# Minibinder mutants against a Streptomyces DUF4232 domain-containing protein

Target, the DUF4232 domain-containing protein: MRIATRSVSRATASSMVVAAALALVGFQATEQTASAATKKAPSVVTCTAANTKLTVTEVSRPINHLLLKATNTGSKPCNAYIAPYLRAGADAQAPLAWAEETTPQAVVTLEHGQSAYAGITTSTPDGEGGAKEKTLGVIFTDRKGNATDKETTLKLPQDGVFFNSTAIVTYWQDNAKDALSW

Starting minibinder: QKYRQVQFTPERLDEAERLLEKELKKKAKKKGLSKADEEELRRIYQNKLDRIKKAGIFWEPED

All structures and binding outcomes here are computed predictions, and none has been measured.

## p.Arg51Tyr + p.Ile57Thr

Binder Arg51, in helix 2, lies against target Ala94, Leu96 and Ala97 and hydrogen-bonds to the Pro95 backbone. Binder Ile57, in strand 2, contacts target Tyr85. Set against the starting design, this mutant is predicted to be a far weaker binder. No reliable complex emerges. Tyrosine may lack arginine's flexible reach, and threonine offers less nonpolar surface.

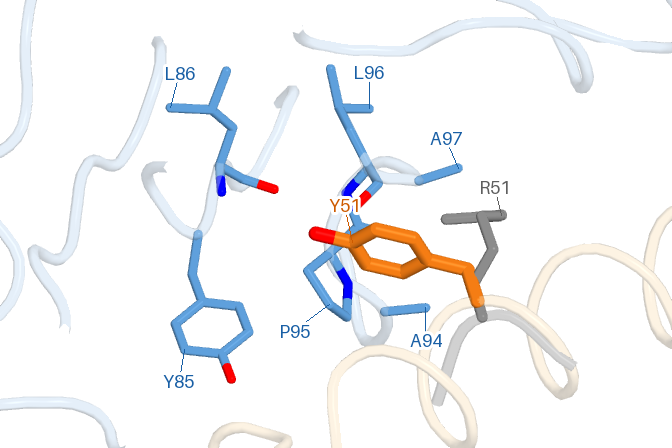
p.Arg51Tyr, overlaid on the earlier pose near target Ala94 to Ala97, with the old side chain gray, the new one orange and target residues blue. Dashes in these pictures mark polar contacts in a single prediction; the text follows the consensus of the predictions, so the two can differ.

## p.Glu23Asp + p.Ala55Glu + p.Glu60Trp

Binder Ala55 (helix 2) touches target Tyr85 and Pro95, and its backbone hydrogen-bonds to Tyr85. Glu23 (helix 1) has no consistent partner, and Glu60 (strand 2) grazes target Gln93. These changes probably impair binding severely. The model finds no convincing pose, perhaps because a carboxylate is ill-suited to the snug space beside two rings.

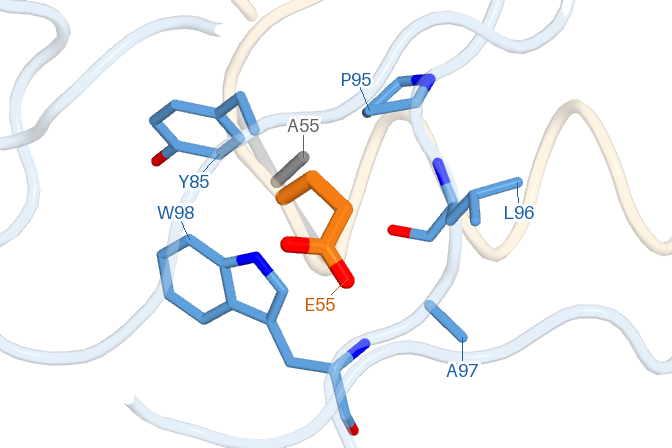
p.Ala55Glu, overlaid on the earlier pose near target Tyr85 and Pro95.

## p.Tyr3Phe + p.Phe58Met

Binder Tyr3 (strand 1) rests on target Asp91 and Gln93, while Phe58 (strand 2) only brushes Gln93. In the prediction, the mutant underperforms the starting design. Both replacements keep those contacts, but binder Arg43 loses its salt bridge to target Glu128, and Asn47 its hydrogen bond to target Ser165. Local contacts do not explain these distant losses.

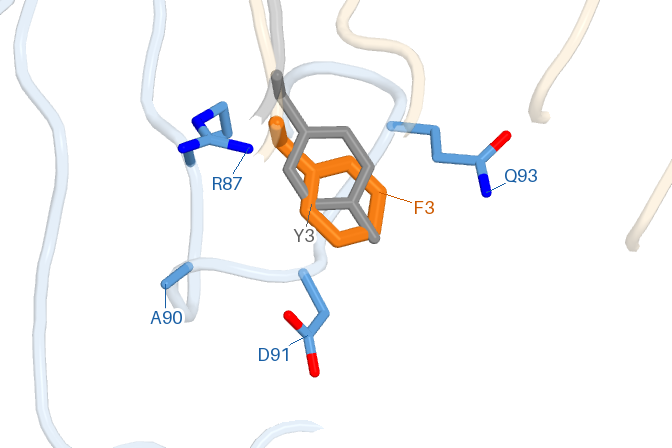
p.Tyr3Phe beside target Asp91 and Gln93.

## p.Glu23Lys + p.Glu40Met

Binder Glu23 has no regular contact, whereas Glu40 (helix 2) presses against the like-charged target Glu128. On this prediction, the pair would make binding stronger, and both changes are carried forward. The pose shifts, Met40 keeps the Glu128 contact, and Lys23 skims target Met1. Relief of charge repulsion is a plausible reason, although neither change is tested alone.

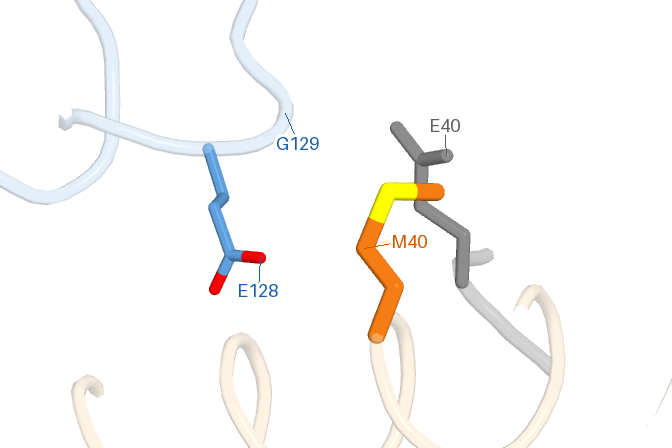
p.Glu40Met beside target Glu128 and Gly129.

## p.Ile52Met + p.Pro61Ala

Binder Ile52 (helix 2) contacts target Ile3 and Ala94, and Pro61 (strand 2) grazes target Gln93. Carrying these changes, the modelled complex appears about as stable as with the best design so far, which is retained. In a shifted pose, Met52 lies on Gln93 and Ala94, and Ala61 has no steady partner. Methionine seems an adequate nonpolar substitute.

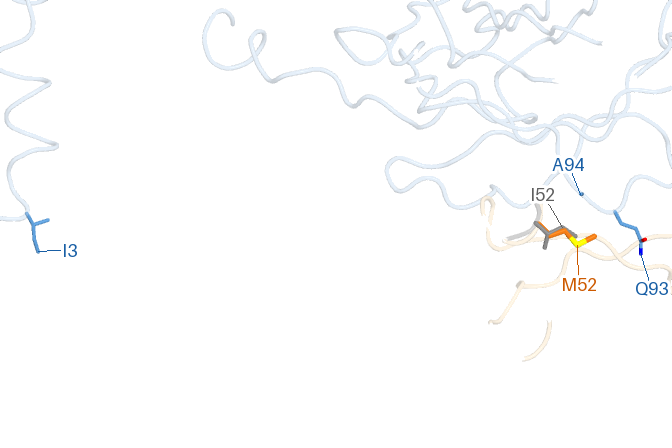
p.Ile52Met with target Ile3, Gln93 and Ala94.

## p.Arg43Ile + p.Ala55Gly

Binder Arg43 (helix 2) forms a salt bridge with target Glu128, and Ala55 sits against target Tyr85 and Pro95. Set against the best design so far, this mutant is a much weaker predicted binder. It has no dependable pose. Isoleucine cannot pair with Glu128, while glycine removes a contacting methyl group and may loosen the helix. Either could be responsible.

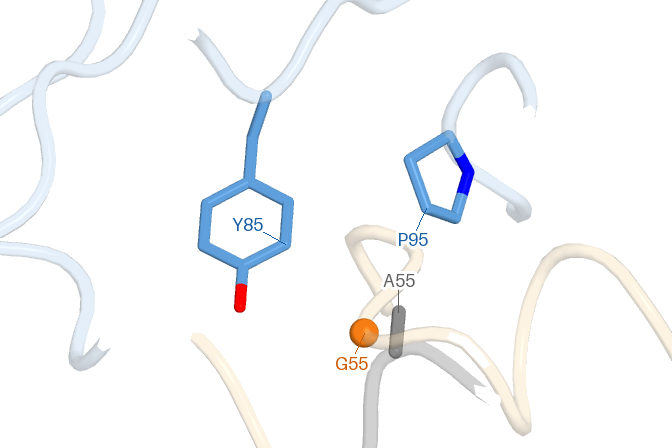
p.Ala55Gly, overlaid on the earlier pose near target Tyr85 and Pro95.

## p.Gln7Glu + p.Lys48Arg

Binder Gln7 (strand 1) lightly touches target Val8 and Arg10, and Lys48 (helix 2) brushes target Met1 and Ala94. The changes probably impair binding greatly. Glu7 has no consistent contact, while Arg48 gains a hydrogen bond to target Gln93. The contacts do not account for so large a decline.

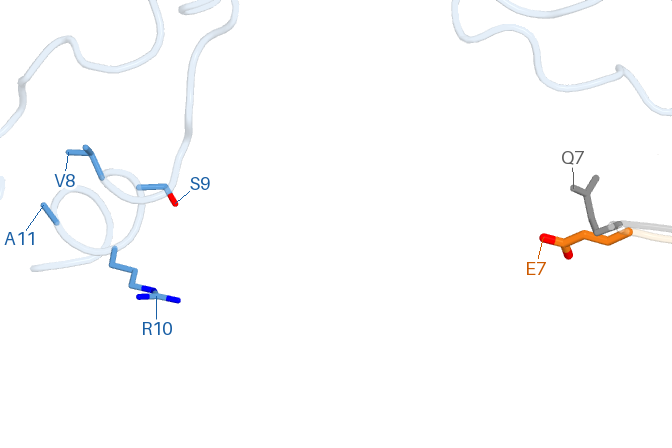
p.Gln7Glu near target Val8 and Arg10.

## p.Gln7Glu + p.Asn47Lys + p.Lys48Arg

Besides the marginal contacts of Gln7 and Lys48, this mutant alters binder Asn47 (helix 2), which hydrogen-bonds to the target Ser165 backbone. As modelled, it falls far short of the best design so far. The pose moves, Glu7 and Lys47 lack steady partners, and Arg48 lies on target Ala94, which binder Arg51 leaves. Adding lysine thus fails to rescue the preceding pair.

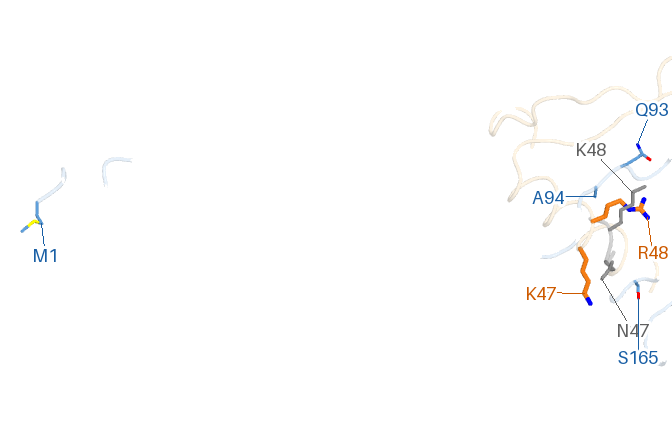
p.Lys48Arg and p.Asn47Lys with target Gln93, Ala94 and Ser165.

## p.Gln5Pro + p.Gln7Glu + p.Asn47Lys

Binder Gln5 (strand 1) grazes target Ile139 and Ala147, Gln7 skims target Val8 and Arg10, and Asn47 bonds to target Ser165. On this prediction, the changes would make binding weaker. The binder repositions, with Pro5 against Ile139, Glu7 unengaged and Lys47 only brushing target Glu128 and Ser165. Lost hydrogen bonds, including that of binder Tyr3 to target Asp91, may outweigh the gains.

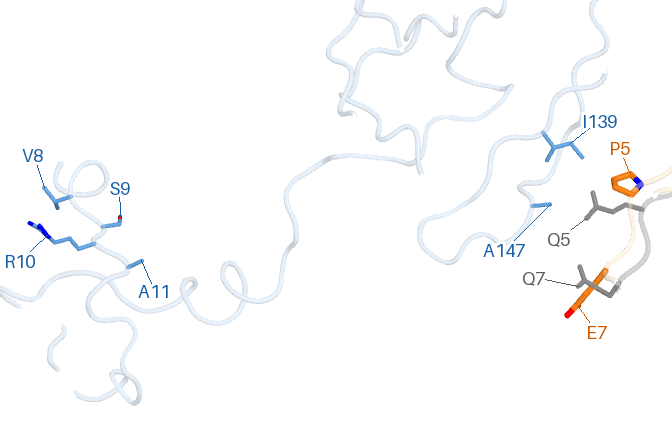
p.Gln5Pro and p.Gln7Glu with target Val8, Arg10, Ile139 and Ala147.

## p.Gln5Pro + p.Gln7Glu + p.Phe8Leu

Binder Gln5 and Gln7 make only the glancing contacts just described, and Phe8, in a loop, rests on target Ile3. With these changes, the predicted complex appears more stable than with the best design so far, and all three are carried forward.

In the shifted pose, Pro5 lies on target Ile139, Glu7 grazes target Asn146, and Leu8 has no regular partner. Binder Lys23 now hydrogen-bonds to target Gln93, Phe58 contacts Gln93, and Ile57 reaches target Pro95. This closer fit may offset the lost Asn47 and Tyr3 hydrogen bonds. Pro5 and Glu7 also occur in the preceding mutant, so the difference lies in adding Leu8, keeping Asn47, or both.

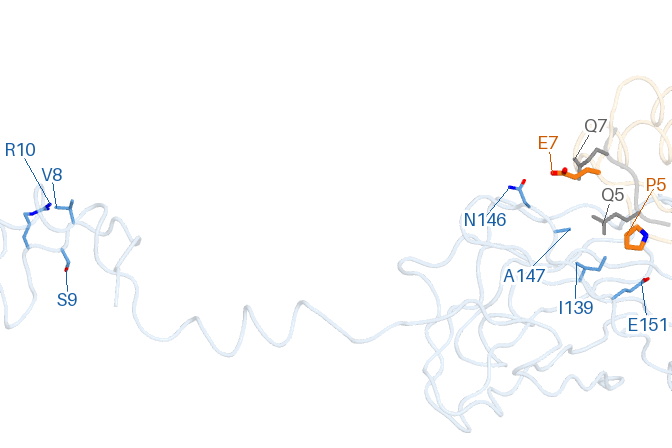
p.Gln5Pro and p.Gln7Glu with target Ile139, Asn146 and Ala147.

## p.Arg51Asn + p.Ile52Phe

Binder Arg51 hydrogen-bonds to the target Pro95 backbone and lies along Leu96 and Ala97, while Ile52 touches target Ala94. Set against the best design so far, the mutant is expected to bind far more weakly. Asn51 bonds to the target Leu96 backbone and contacts Trp98, and Phe52 covers target Gln93 to Pro95. The shorter and bulkier side chains may force the accompanying pose shift, which separates binder Pro5, Lys23 and Met40 from their partners.

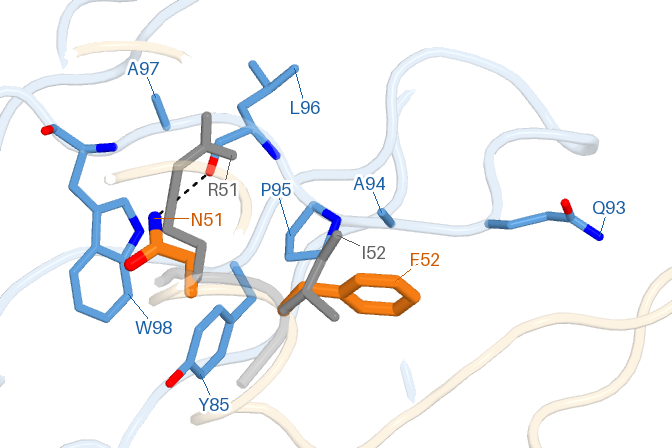
p.Arg51Asn and p.Ile52Phe near target Gln93 to Trp98, with the old binder overlaid on the new pose.

## p.Arg51Ile + p.Ile57Phe + p.Trp59Tyr

Binder Arg51 holds target Pro95 to Ala97, and Ile57 contacts target Tyr85 and Pro95. Trp59 (strand 2) spans target Arg87, Gln93 to Pro95, Ile139 and Glu151, hydrogen-bonding to Gln93 and Glu151. These changes probably impair binding substantially. Phe57 adds target Ala147, but Ile51 cannot donate a side-chain hydrogen bond, and Tyr59 loses Ile139 and Glu151. Reduced reach at both positions is a likely cause.

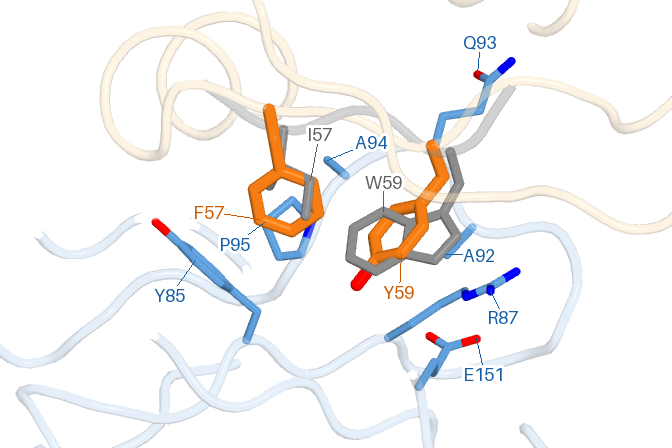
p.Trp59Tyr and p.Ile57Phe with target Tyr85, Arg87, Gln93, Pro95 and Glu151.

## p.Gln1Leu + p.Arg43Met

Binder Gln1, in the terminal loop, skims target Asp91, and Arg43 pairs with target Glu128. In the model, this mutant performs far below the best design so far. Leu1 remains marginal, Met43 has no stable contact, and binder Met40 also leaves Glu128. As with isoleucine at position 43, the missing positive charge plausibly releases this target loop.

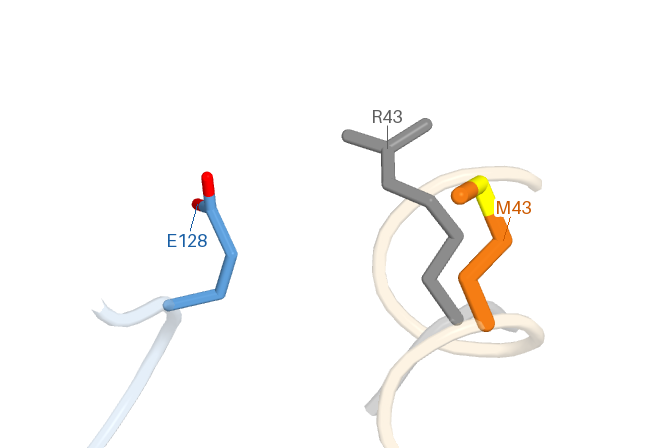
p.Arg43Met near target Glu128.

## p.Ile44Leu + p.Ile57Met + p.Glu60Pro

Binder Ile44 (helix 2) touches target Glu128, Ile57 rests on target Tyr85 and Pro95, and Glu60 grazes target Gln93. On this prediction, the changes would weaken binding. All three replacements keep their partners, and Leu44 adds target Gly129. However, binder Tyr3 leaves target Asp91 and Gln93, and Lys23 loses its Gln93 hydrogen bond, suggesting an indirect cost at that loop.

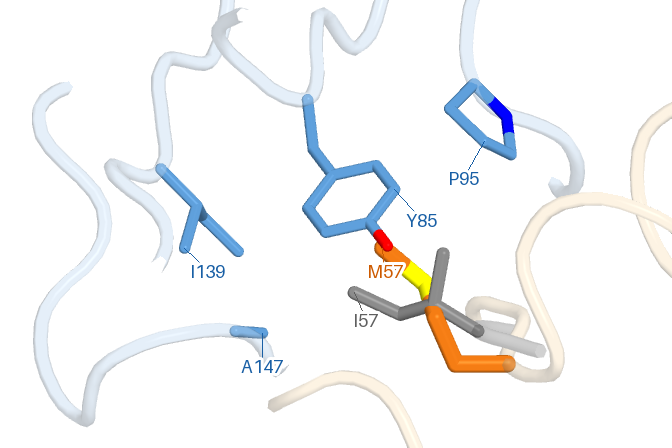
p.Ile57Met with target Tyr85 and Pro95.

## p.Lys23Ala + p.Ile52Leu + p.Ala55Asp

Binder Lys23 hydrogen-bonds to target Gln93, Ile52 touches target Ala94, and Ala55 contacts and bonds to target Tyr85. Carrying these changes, the computed complex appears much less stable than with the best design so far. No credible pose is found, as with glutamate or glycine at position 55. That site may need a small, nonpolar, helix-favoring residue, although the other changes could contribute.

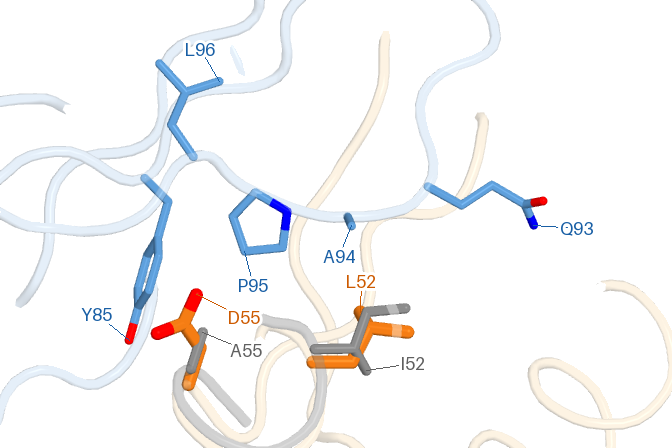
p.Ala55Asp and p.Ile52Leu, overlaid on the earlier pose near target Tyr85, Ala94 and Pro95.

## p.Pro5Val + p.Pro61Glu

Binder Pro5 lies on target Ile139, and Pro61 brushes target Gln93. This mutant is predicted to bind about as well as the best design so far, which is retained. Val5 and Glu61 preserve those contacts. Position 5 apparently accepts another compact nonpolar residue, and position 61 seems permissive.

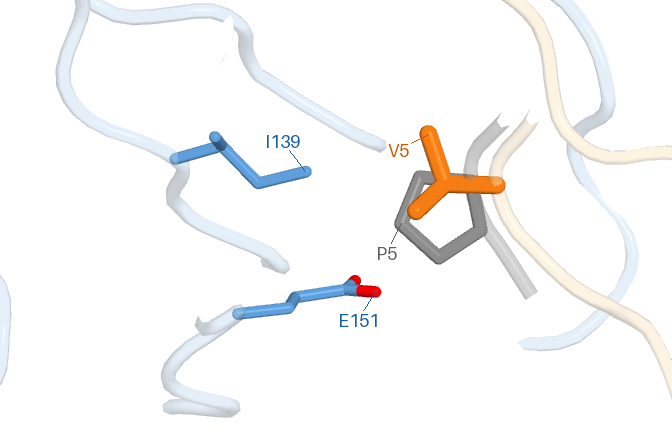
p.Pro5Val with target Ile139 and Glu151.

## p.Pro5Ile + p.Arg51Ala

Binder Pro5 contacts target Ile139, and Arg51 bonds to target Pro95 while covering Leu96 and Ala97. The pair probably impairs binding sharply. Ile5 still meets Ile139, but Ala51 only skims target Ala94 and Pro95. Losing arginine's length and hydrogen bond is the likelier cause, consistent with the other mutants at position 51.

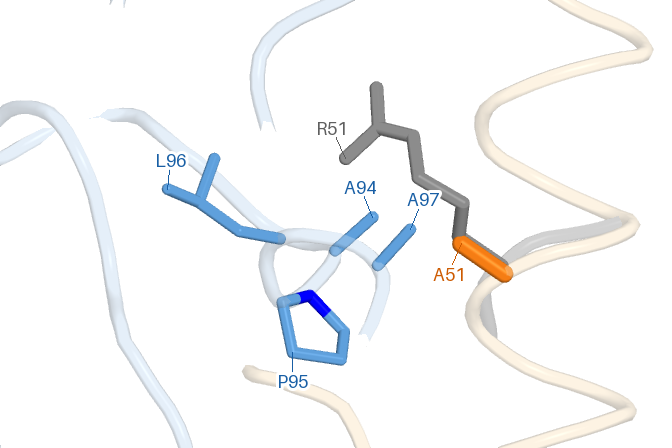
p.Arg51Ala near target Ala94 to Ala97.

## Final design and target preferences

The best design overall carries p.Gln5Pro + p.Gln7Glu + p.Phe8Leu + p.Glu23Lys + p.Glu40Met. It is predicted to bind far better than the starting design, with a confidently modelled interface.

Final sequence: QKYRPVELTPERLDEAERLLEKKLKKKAKKKGLSKADEEMLRRIYQNKLDRIKKAGIFWEPED

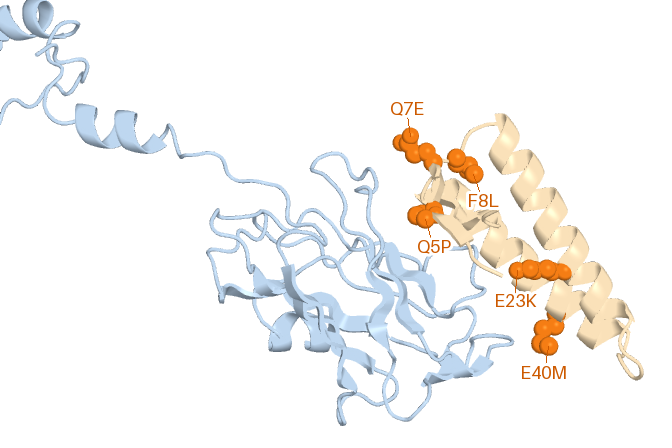
The final complex, with the target pale blue, the binder pale orange and side chains that differ from the start as orange spheres.

The predictions favor a binder that grips the target's Gln93 to Ala97 loop and neighboring strands, although most evidence comes from combined changes. Binder Trp59 supplies a broad ring reaching target Ile139 and Glu151, plus backbone pairing with Gln93. Arg51 supplies a long hydrogen-bond donor to the target Pro95 backbone. Ala55 and Ile57 provide nonpolar surface against target Tyr85, while Tyr3, Lys23 and Phe58 surround target Gln93.

Around target Glu128, the predictions favor a positive Arg43 flanked by uncharged Met40 and Ile44. Binder Lys54 also pairs with target Glu100, though that position is never varied. Proline or valine suits binder position 5, and isoleucine or methionine suits position 52.

The predictions argue against replacing Arg43, Arg51 or Trp59, placing an acid or glycine at position 55, or facing target Glu128 with another acid. Arginine at position 48 and lysine at position 47 appear only in mutants predicted to bind more weakly.